Interviewer: Here is the chemical problem. The target offers two helices and the loop between them: mostly leucine, valine, threonine and small residues, with a few charges such as a lysine near one end and a glutamate near the other. How does a nanobody grip something so greasy and still satisfy those charges? The target is a glycine zipper family protein from Bacteroidota.

Target sequence: MISENIQQMRNTEKAIISTMTLLSSLVTYWYAKAAEKDAAPLVMIGGFVGSLIGEAIAEKVNKINKNN

Starting nanobody: EVQLVESGGGLVQPGGSLRLSCTTSTSLSDVFPTGWYRQAPGKQRELVASINLVGVTIYADSMKGRFTISRDNARNTVFLEMNNLTTEDTAVYYCNALVRVSVDGLEGYWGQGTQVTVSS

This is the structural model for those sequences.
């Protein structure tokens, strides 16, 4: 669903998703560094989780704008 | 499938400068955060800098003030400008893009790496 419609997303939704993906990937990077683990797979997992959180936030924001 | 192509690495003297480029096969407006990581021999891959769709940038503390990440949406390219290089900056530099292709799919993309060597 998300990947199928990324091209049609509004710039506001893309910005929210992109920022959440960045933040979450940073959290997993810091965890990997602190735990002395390979950061590459953890950054990918963090990015995946962050994109899901970002989509949820973007959907909520979109509903607010529609009601206004 | 997304492809990342790094370029701009090479041999440089201490105090020198390089600009790395990472060109993506898709529009950067559709690519989530893009960043640079590096891995020196015998060390783990570490964050250098990252930039997202709206231009928010993050730098590791050791790169503070010396490196600049930027993006050019017209060229689908992210740049890393490295100044005042030292031998400690010698590493393979990797471009990274975080892309989710489906709810069940976890997709991440890393470039092949470009060697940066700082030596007298």
């Amino acid at each position: 669903m998300i990947s199928e419609n990324i091209q049609q997303m509004r710039n506001t939704e893309k910005a929210i998703i992109s920022t959440m993906t960045l933040l979450s990937s940073l959290v997993t990077y810091w965890y990997a560094k602190a735990a002395e683990k390979d950061a590459a797979p953890l950054v990918m997992i963090g990015g995946f989780v962050g994109s899901l959180i970002g989509e949820a936030i973007a959907e909520k924001v979109n509903k607010i704008n529609k009601n206004n | 499938e997304v492809q990342l192509v790094e370029s701009g690495g090479g041999l440089v003297q201490p105090g020198g400068s390089l600009r790395l480029s990472c060109t993506t096969s898709t529009s950067l407006s559709d690519v989530f955060p893009t960043g640079w990581y590096r891995q020196a021999p015998g060390k783990q891959r570490e964050l250098v800098a990252s930039i997202n769709l709206v231009g928010v940038t993050i730098y590791a503390d050791s790169m503070k003030g010396r490196f600049t990440i930027s993006r050019d949406n017209a060229r689908n390219t992210v740049f890393l400008e490295m100044n005042n290089l030292t031998t400690e900056d010698t590493a393979v530099y990797y471009c990274n893009a975080l892309v989710r292709v489906s709810v069940d799919g976890l997709e991440g993309y890393w470039g092949q790496g470009t060697q940066v060597t700082v030596s007298s």

Designer: Residue numbers simply count along each chain, not by an antibody scheme. Everything here about structure and binding is computed from models, and no experiment has tested it. In the starting model, the binder's CDR2 lies along the target's Lys14, Ala15, Ser18 and Leu22. Its CDR3 covers Thr21, Val43, Met44 and Phe48, and reaches Glu55 through Arg100. Framework residues Tyr37, Gln44, Leu47 and Trp110 hold the target's loop end.

Interviewer: The first mutant puts isoleucine in place of Asn96, serine in place of Gly105 and lysine in place of Gly108. The old residues only graze the target, at Val43, Phe48 and Met44 respectively. What happens?

Designer: It is predicted to bind worse, so the start remains the running best. The model can't place this mutant reliably, so there are no new contacts to read. One possible reason is lysine's charge arriving beside greasy Met44.

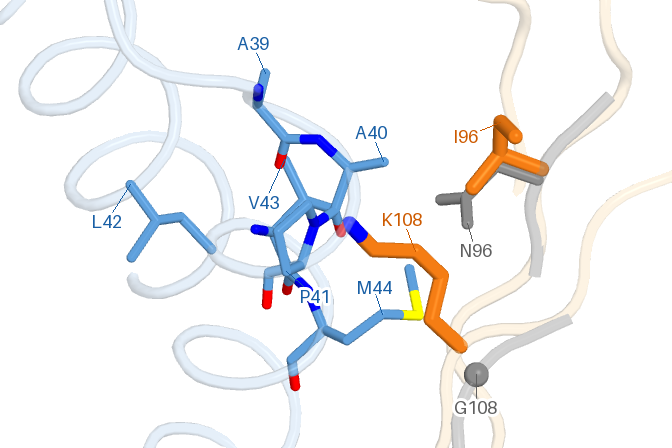
Lysine in place of Gly108 and isoleucine in place of Asn96, laid onto the earlier design's pose, with old side chains gray, new ones orange and target residues Ala39 to Met44 blue. In every panel, a dashed line is a polar contact in that particular model; some don't hold up in repeat predictions, and the text doesn't count them.

Interviewer: Next, glutamate in place of Asp30, isoleucine in place of Val101 and arginine in place of Tyr109. None of the old residues holds a steady contact with the target.

Designer: This mutant, too, is predicted to bind worse, and the running best stays put. Its placement is uncertain, and since the old residues touched nothing steadily, the contacts don't explain the drop.

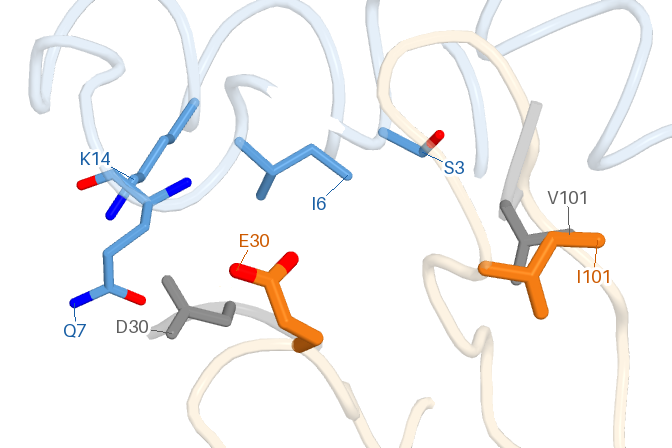
Glutamate in place of Asp30 and isoleucine in place of Val101, laid onto the earlier design's pose near the target's Ser3, Ile6, Gln7 and Lys14.

Interviewer: Now aspartate in place of Ile58, which packs against the target's Leu22 and Leu26. With it come valine in place of Asn96, which brushes Val43, and glycine in place of Val101, which has no steady contact.

Designer: The prediction is worse binding, and nothing is carried forward. No dependable pose emerges. The likeliest culprit is the aspartate, a charge set among leucines, though the mutations were not separated.

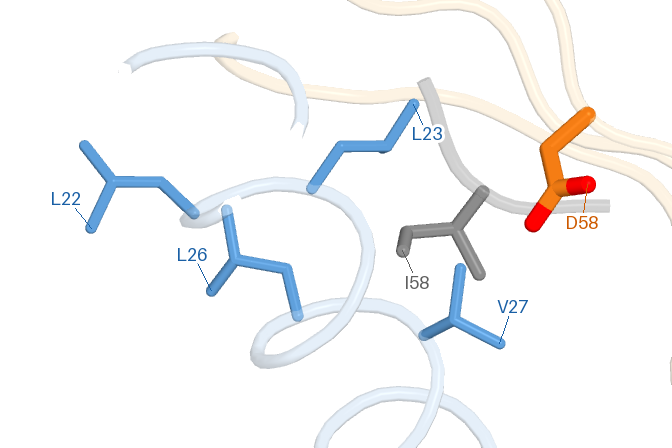
Aspartate in place of Ile58, near the target's Leu22, Leu23, Leu26 and Val27.

Interviewer: Two polar contacts change next: threonine in place of Asn52, and tyrosine in place of Arg100. Asn52 hydrogen-bonds to Thr19 and packs on Ser18 and Leu22. Arg100 forms a salt bridge with Glu55, hydrogen-bonds to Ser51 and packs on Phe48, Ser51 and Leu52.

Designer: The mutant is predicted to bind worse, leaving the running best unchanged. Its pose isn't trustworthy, so the fate of those contacts is unknown. Either mutation could be responsible.

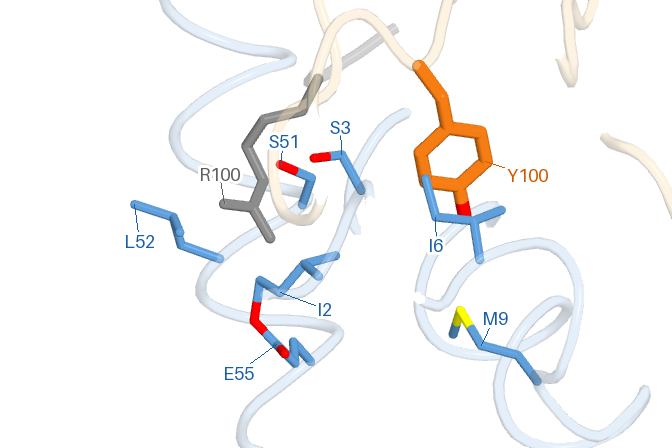
Tyrosine in place of Arg100, laid onto the earlier design's pose near the target's Ser51, Leu52 and Glu55.

Interviewer: What about histidine in place of the same Arg100, together with isoleucine in place of Leu53? Leu53 packs on Lys14, and its backbone hydrogen-bonds to Ser18.

Designer: Predicted binding is about the same, so the running best is kept. Ile53 holds the old contacts and adds packing on Ala15 and Ser18. His100 keeps only a hydrogen bond to Glu55. A polar partner for Glu55 may be enough here.

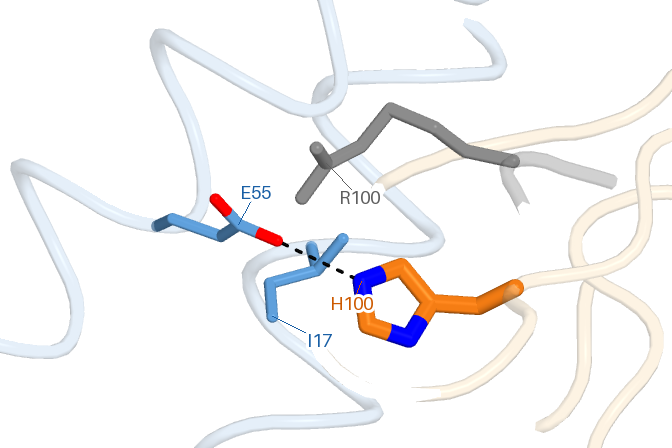
Histidine in place of Arg100, with the old binder laid onto the new pose, near the target's Ile17 and Glu55.

Interviewer: Then isoleucine in place of Leu53 again, now with tyrosine in place of Arg100 and threonine in place of Ser102, which just grazes Phe48.

Designer: Again there is no real change in predicted binding, and the running best stands. Tyr100 hydrogen-bonds to Glu55 and packs on it, while Thr102 has no steady contact. Tyrosine at 100 is evidently tolerable in this company, which makes the loss of Asn52 a fair suspect in the earlier pairing, though not a proven one.

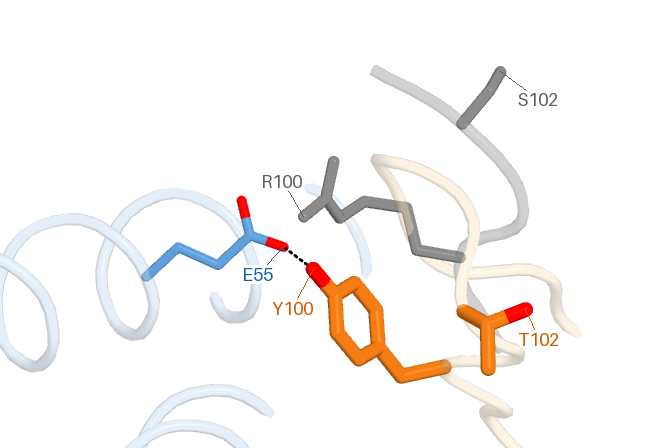
Tyrosine in place of Arg100 and threonine in place of Ser102, with the old binder laid onto the new pose, near the target's Glu55.

Interviewer: The next mutant has alanine in place of Ser29 and leucine in place of Ser50. The serines lightly touch Lys14 and Leu22.

Designer: Predicted binding holds level, so neither mutation is kept. Leu50 does pack on Leu22, as a greasy side chain should, but Arg100 loses its hydrogen bond to Ser51 and its packing on Phe48. The gain and the losses may cancel.

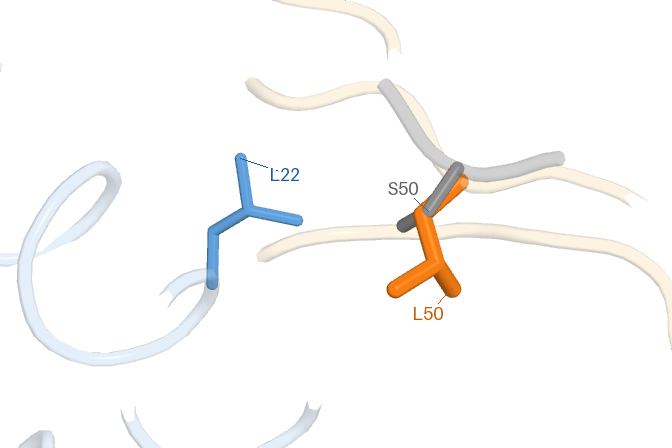
Leucine in place of Ser50, near the target's Leu22.

Interviewer: Now glycine in place of Ser29, valine in place of Pro33 and glycine in place of Arg100. Pro33 packs on Thr21 and Leu22; the other two old residues touch Lys14 and the Glu55 region, as before.

Designer: This one is predicted to bind worse, and the running best is unchanged. The model offers no firm placement. Glycine has no side chain with which to answer Glu55's charge, a plausible part of the cause.

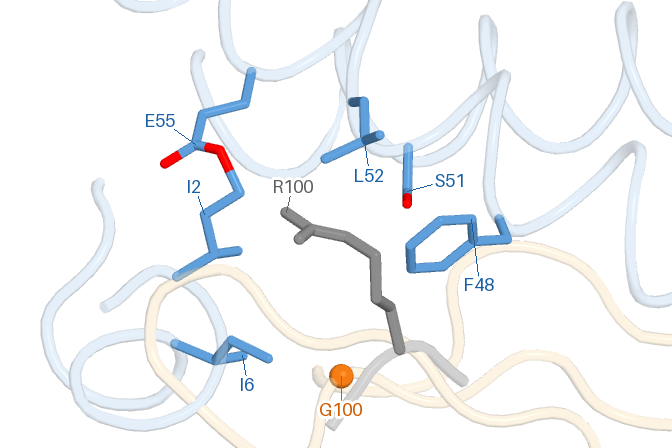
Glycine in place of Arg100, laid onto the earlier design's pose near the target's Phe48, Ser51, Leu52 and Glu55.

Interviewer: Alanine in place of Pro33, lysine in place of Ile58 and alanine in place of Leu106 come next. Leu106 packs on Ile45 and Phe48; Ile58 still sits on Leu22 and Leu26.

Designer: It is predicted to bind worse, and no mutation is retained. The pose is unreliable. Lysine places a charge against leucines, as aspartate did at 58, so that is my leading suspicion.

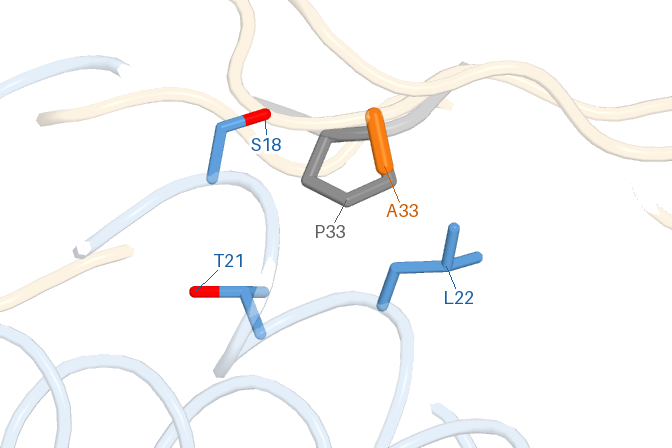
Alanine in place of Pro33, laid onto the earlier design's pose near the target's Ser18, Thr21 and Leu22.

Interviewer: And alanine in place of Pro33 with asparagine in place of Ser50? The proline packs on Thr21 and Leu22, and the serine skims Leu22.

Designer: This mutant is predicted to bind far better, and both mutations enter the running best. Ala33 and Asn50 each pack on Leu22, and Leu106 shifts onto Gly47 and Ser51. Yet Asp104 now sits close to Glu55, a like charge. The contacts don't account for so large a gain, nor say which mutation earns it.

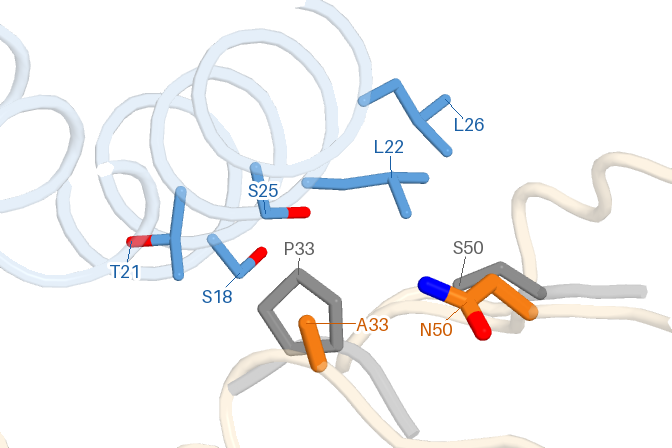
Alanine in place of Pro33 and asparagine in place of Ser50, near the target's Ser18, Thr21, Leu22, Ser25 and Leu26.

Interviewer: From that new base, tyrosine replaces Asp104, the residue near Glu55. Isoleucine also goes in place of Val31, which has no steady contact, and in place of Leu53, which packs on Lys14 and Ser18.

Designer: The mutant is predicted to bind worse, so the running best keeps Asp104. Tyr104 packs on Leu52 and Glu55, and Ile53 holds its old contacts. Removing the like charge looks sensible, so the contacts leave this result unexplained.

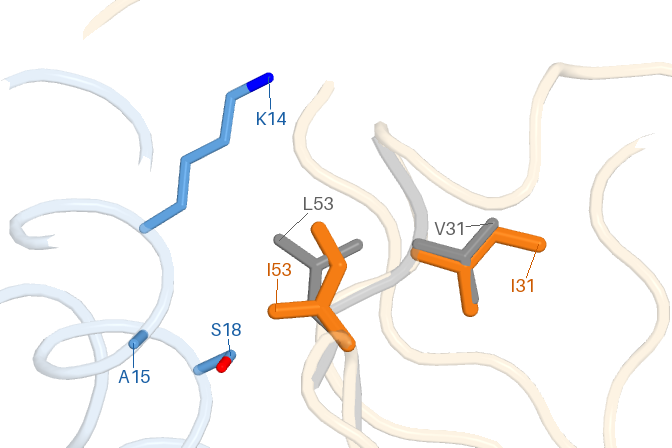
Isoleucine in place of Leu53 and of Val31, near the target's Lys14, Ala15 and Ser18.

Interviewer: Next come histidine in place of Leu53, glutamine in place of Leu98 and aspartate in place of Arg100. Leu98 packs on Thr21 and Met44, and Arg100 holds its salt bridge with Glu55.

Designer: Predicted binding is far worse, and the running best stays. His53 keeps its contacts. Gln98 still packs on Thr21 and hydrogen-bonds to the backbone of Val43, but Asp100 finds no steady partner. Swapping a positive charge for a negative one facing Glu55 probably hurts, though Gln98 may share the blame.

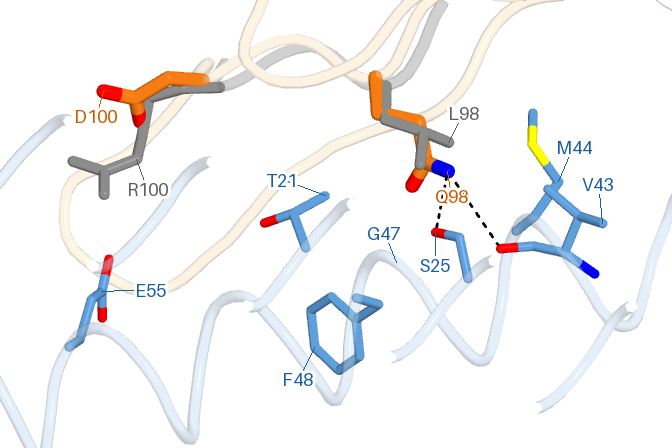
Glutamine in place of Leu98 and aspartate in place of Arg100, near the target's Thr21, Val43, Met44, Phe48 and Glu55.

Interviewer: Glutamate in place of Leu53, asparagine in place of Asp104 and tryptophan in place of Gly108 follow. Leu53 rests on Lys14 and Ser18, Asp104 lies near Glu55, and Gly108 brushes Met44.

Designer: This is predicted to bind far worse, and none of it is adopted. The model settles on no convincing pose. Tryptophan's bulk where glycine fits closely is a reasonable guess, but only a guess.

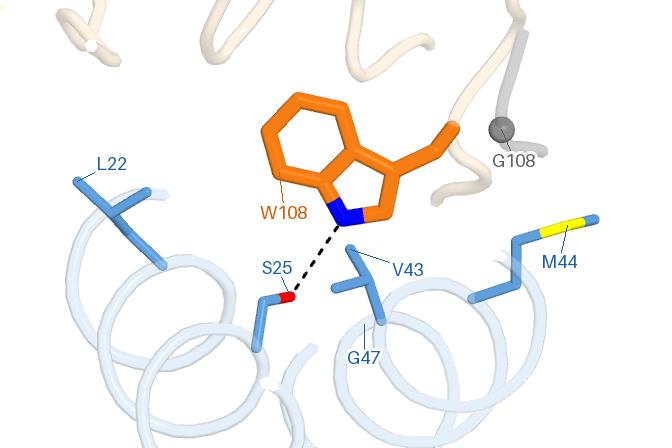
Tryptophan in place of Gly108, near the target's Leu22, Ser25, Val43, Met44 and Gly47.

Interviewer: Now leucine in place of Phe32, tryptophan in place of Asp104 and alanine in place of Leu106. Phe32 packs on Ile17, Ser18 and Thr21; Leu106 packs on Gly47, Phe48 and Ser51; Asp104 is still the like charge near Glu55.

Designer: It is predicted to bind better, and all these mutations join the running best. Leu32 keeps the phenylalanine's contacts, Trp104 lightly touches Phe48 and Leu52, and Ala106 makes a backbone hydrogen bond to Ser51. Losing the like charge may help, but Tyr104 removed it too without benefit, so it can't be the whole story.

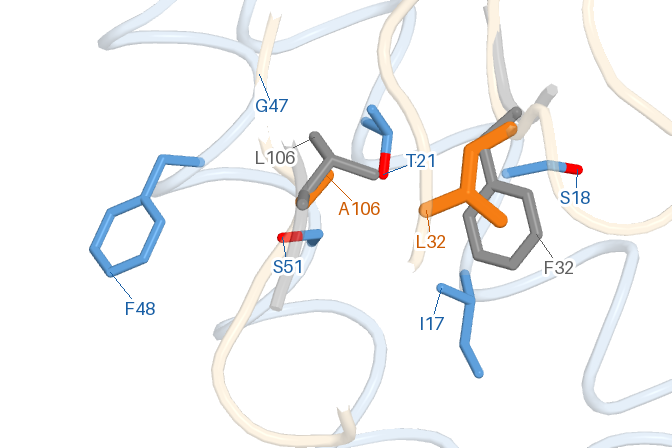
Leucine in place of Phe32 and alanine in place of Leu106, near the target's Ile17, Ser18, Thr21, Gly47, Phe48 and Ser51.

Interviewer: Serine in place of Asn50 and tyrosine in place of Val56 come next. Both old residues pack on Leu22.

Designer: Predicted binding is far worse, so Asn50 and Val56 remain. With no dependable pose, the two effects can't be separated. Tyrosine may simply be too large for valine's place.

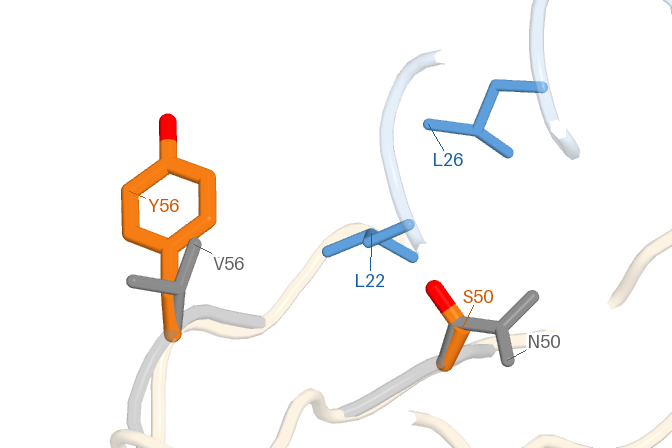
Serine in place of Asn50 and tyrosine in place of Val56, laid onto the earlier design's pose near the target's Leu22 and Leu26.

Interviewer: Then valine in place of Leu98, lysine in place of Arg100 and arginine in place of Gly108. Leu98 now packs on Thr21 and Gly47, Arg100 pairs with Glu55, and Gly108 grazes Met44.

Designer: This mutant is predicted to bind far worse, and the running best is untouched. The placement is again unreliable. Lys100 preserves the positive charge, so charge loss isn't the answer; a bulky, charged Arg108 beside Met44 might be.

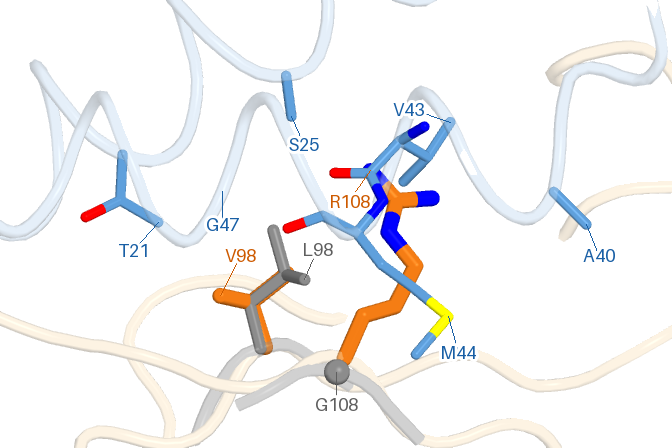
Valine in place of Leu98 and arginine in place of Gly108, laid onto the earlier design's pose near the target's Thr21, Val43, Met44 and Gly47.

Interviewer: Serine in place of Asp30, lysine in place of Val103 and tyrosine in place of Trp104: what do these do? Asp30 has no steady contact, Val103 skims Leu52 and Glu55, and Trp104 skims Phe48 and Leu52.

Designer: The mutant is predicted to bind better, and all its mutations are carried forward. Lys103 packs on Glu55, where its opposite charge probably suits the site. Tyr104 touches lightly, as the tryptophan did, and Ser30 still has no steady contact. The shares of credit stay unknown.

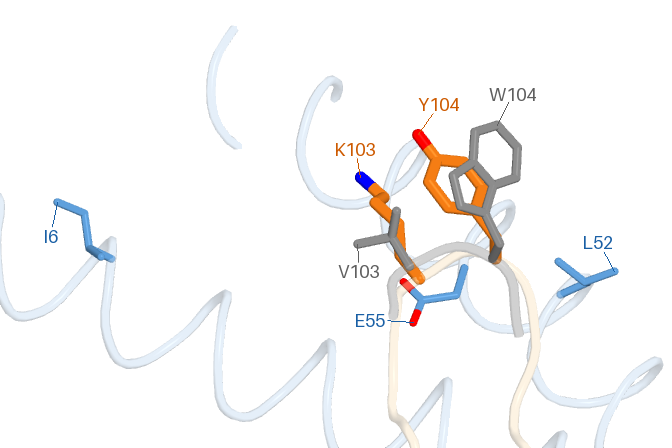
Lysine in place of Val103 and tyrosine in place of Trp104, near the target's Ile6, Leu52 and Glu55.

Interviewer: Which design stands at the end?

Designer: That last mutant is the overall best, predicted to bind far better than the start.

Final design: EVQLVESGGGLVQPGGSLRLSCTTSTSLSSVLATGWYRQAPGKQRELVANINLVGVTIYADSMKGRFTISRDNARNTVFLEMNNLTTEDTAVYYCNALVRVSKYGAEGYWGQGTQVTVSS

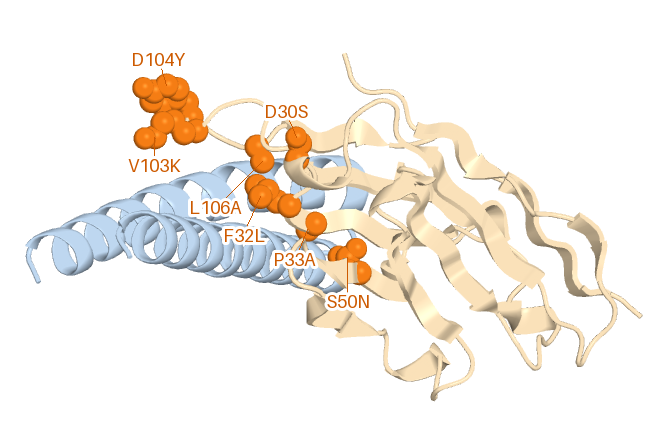
The whole final complex, with the target pale blue, the binder pale orange and the side chains that differ from the start shown as orange spheres.

Interviewer: So what does this target want from a binder?

Designer: The predictions favor a greasy CDR2 and CDR1 against the first helix: Ile58 on Leu26, Val56 on Leu22, and Leu32 on Ile17, Ser18 and Thr21. Charges at 58 appear only in mutants predicted to be worse. Asn52 adds hydrogen bonds to Ser18 and Thr19. Ala33 and Asn50 are favored as a pair, their separate worth unresolved.

On the second helix, Leu98 is the favored fit, since both glutamine and valine there accompany large predicted losses. Near Glu55, keep positive charge: Arg100 forms the salt bridge and Lys103 packs alongside. Histidine or tyrosine at 100 can be tolerated, but aspartate and glycine look unwise. At 104, an aromatic residue is reasonable, though tyrosine's record is mixed.

Leave Gly108 small, because lysine, tryptophan and arginine there all come in mutants predicted to be worse. Tyr37, Gln44, Leu47 and Trp110 hold the loop end throughout, but no mutation tests them. Most mutations arrive in company, so treat each lesson as a lead to be checked one residue at a time.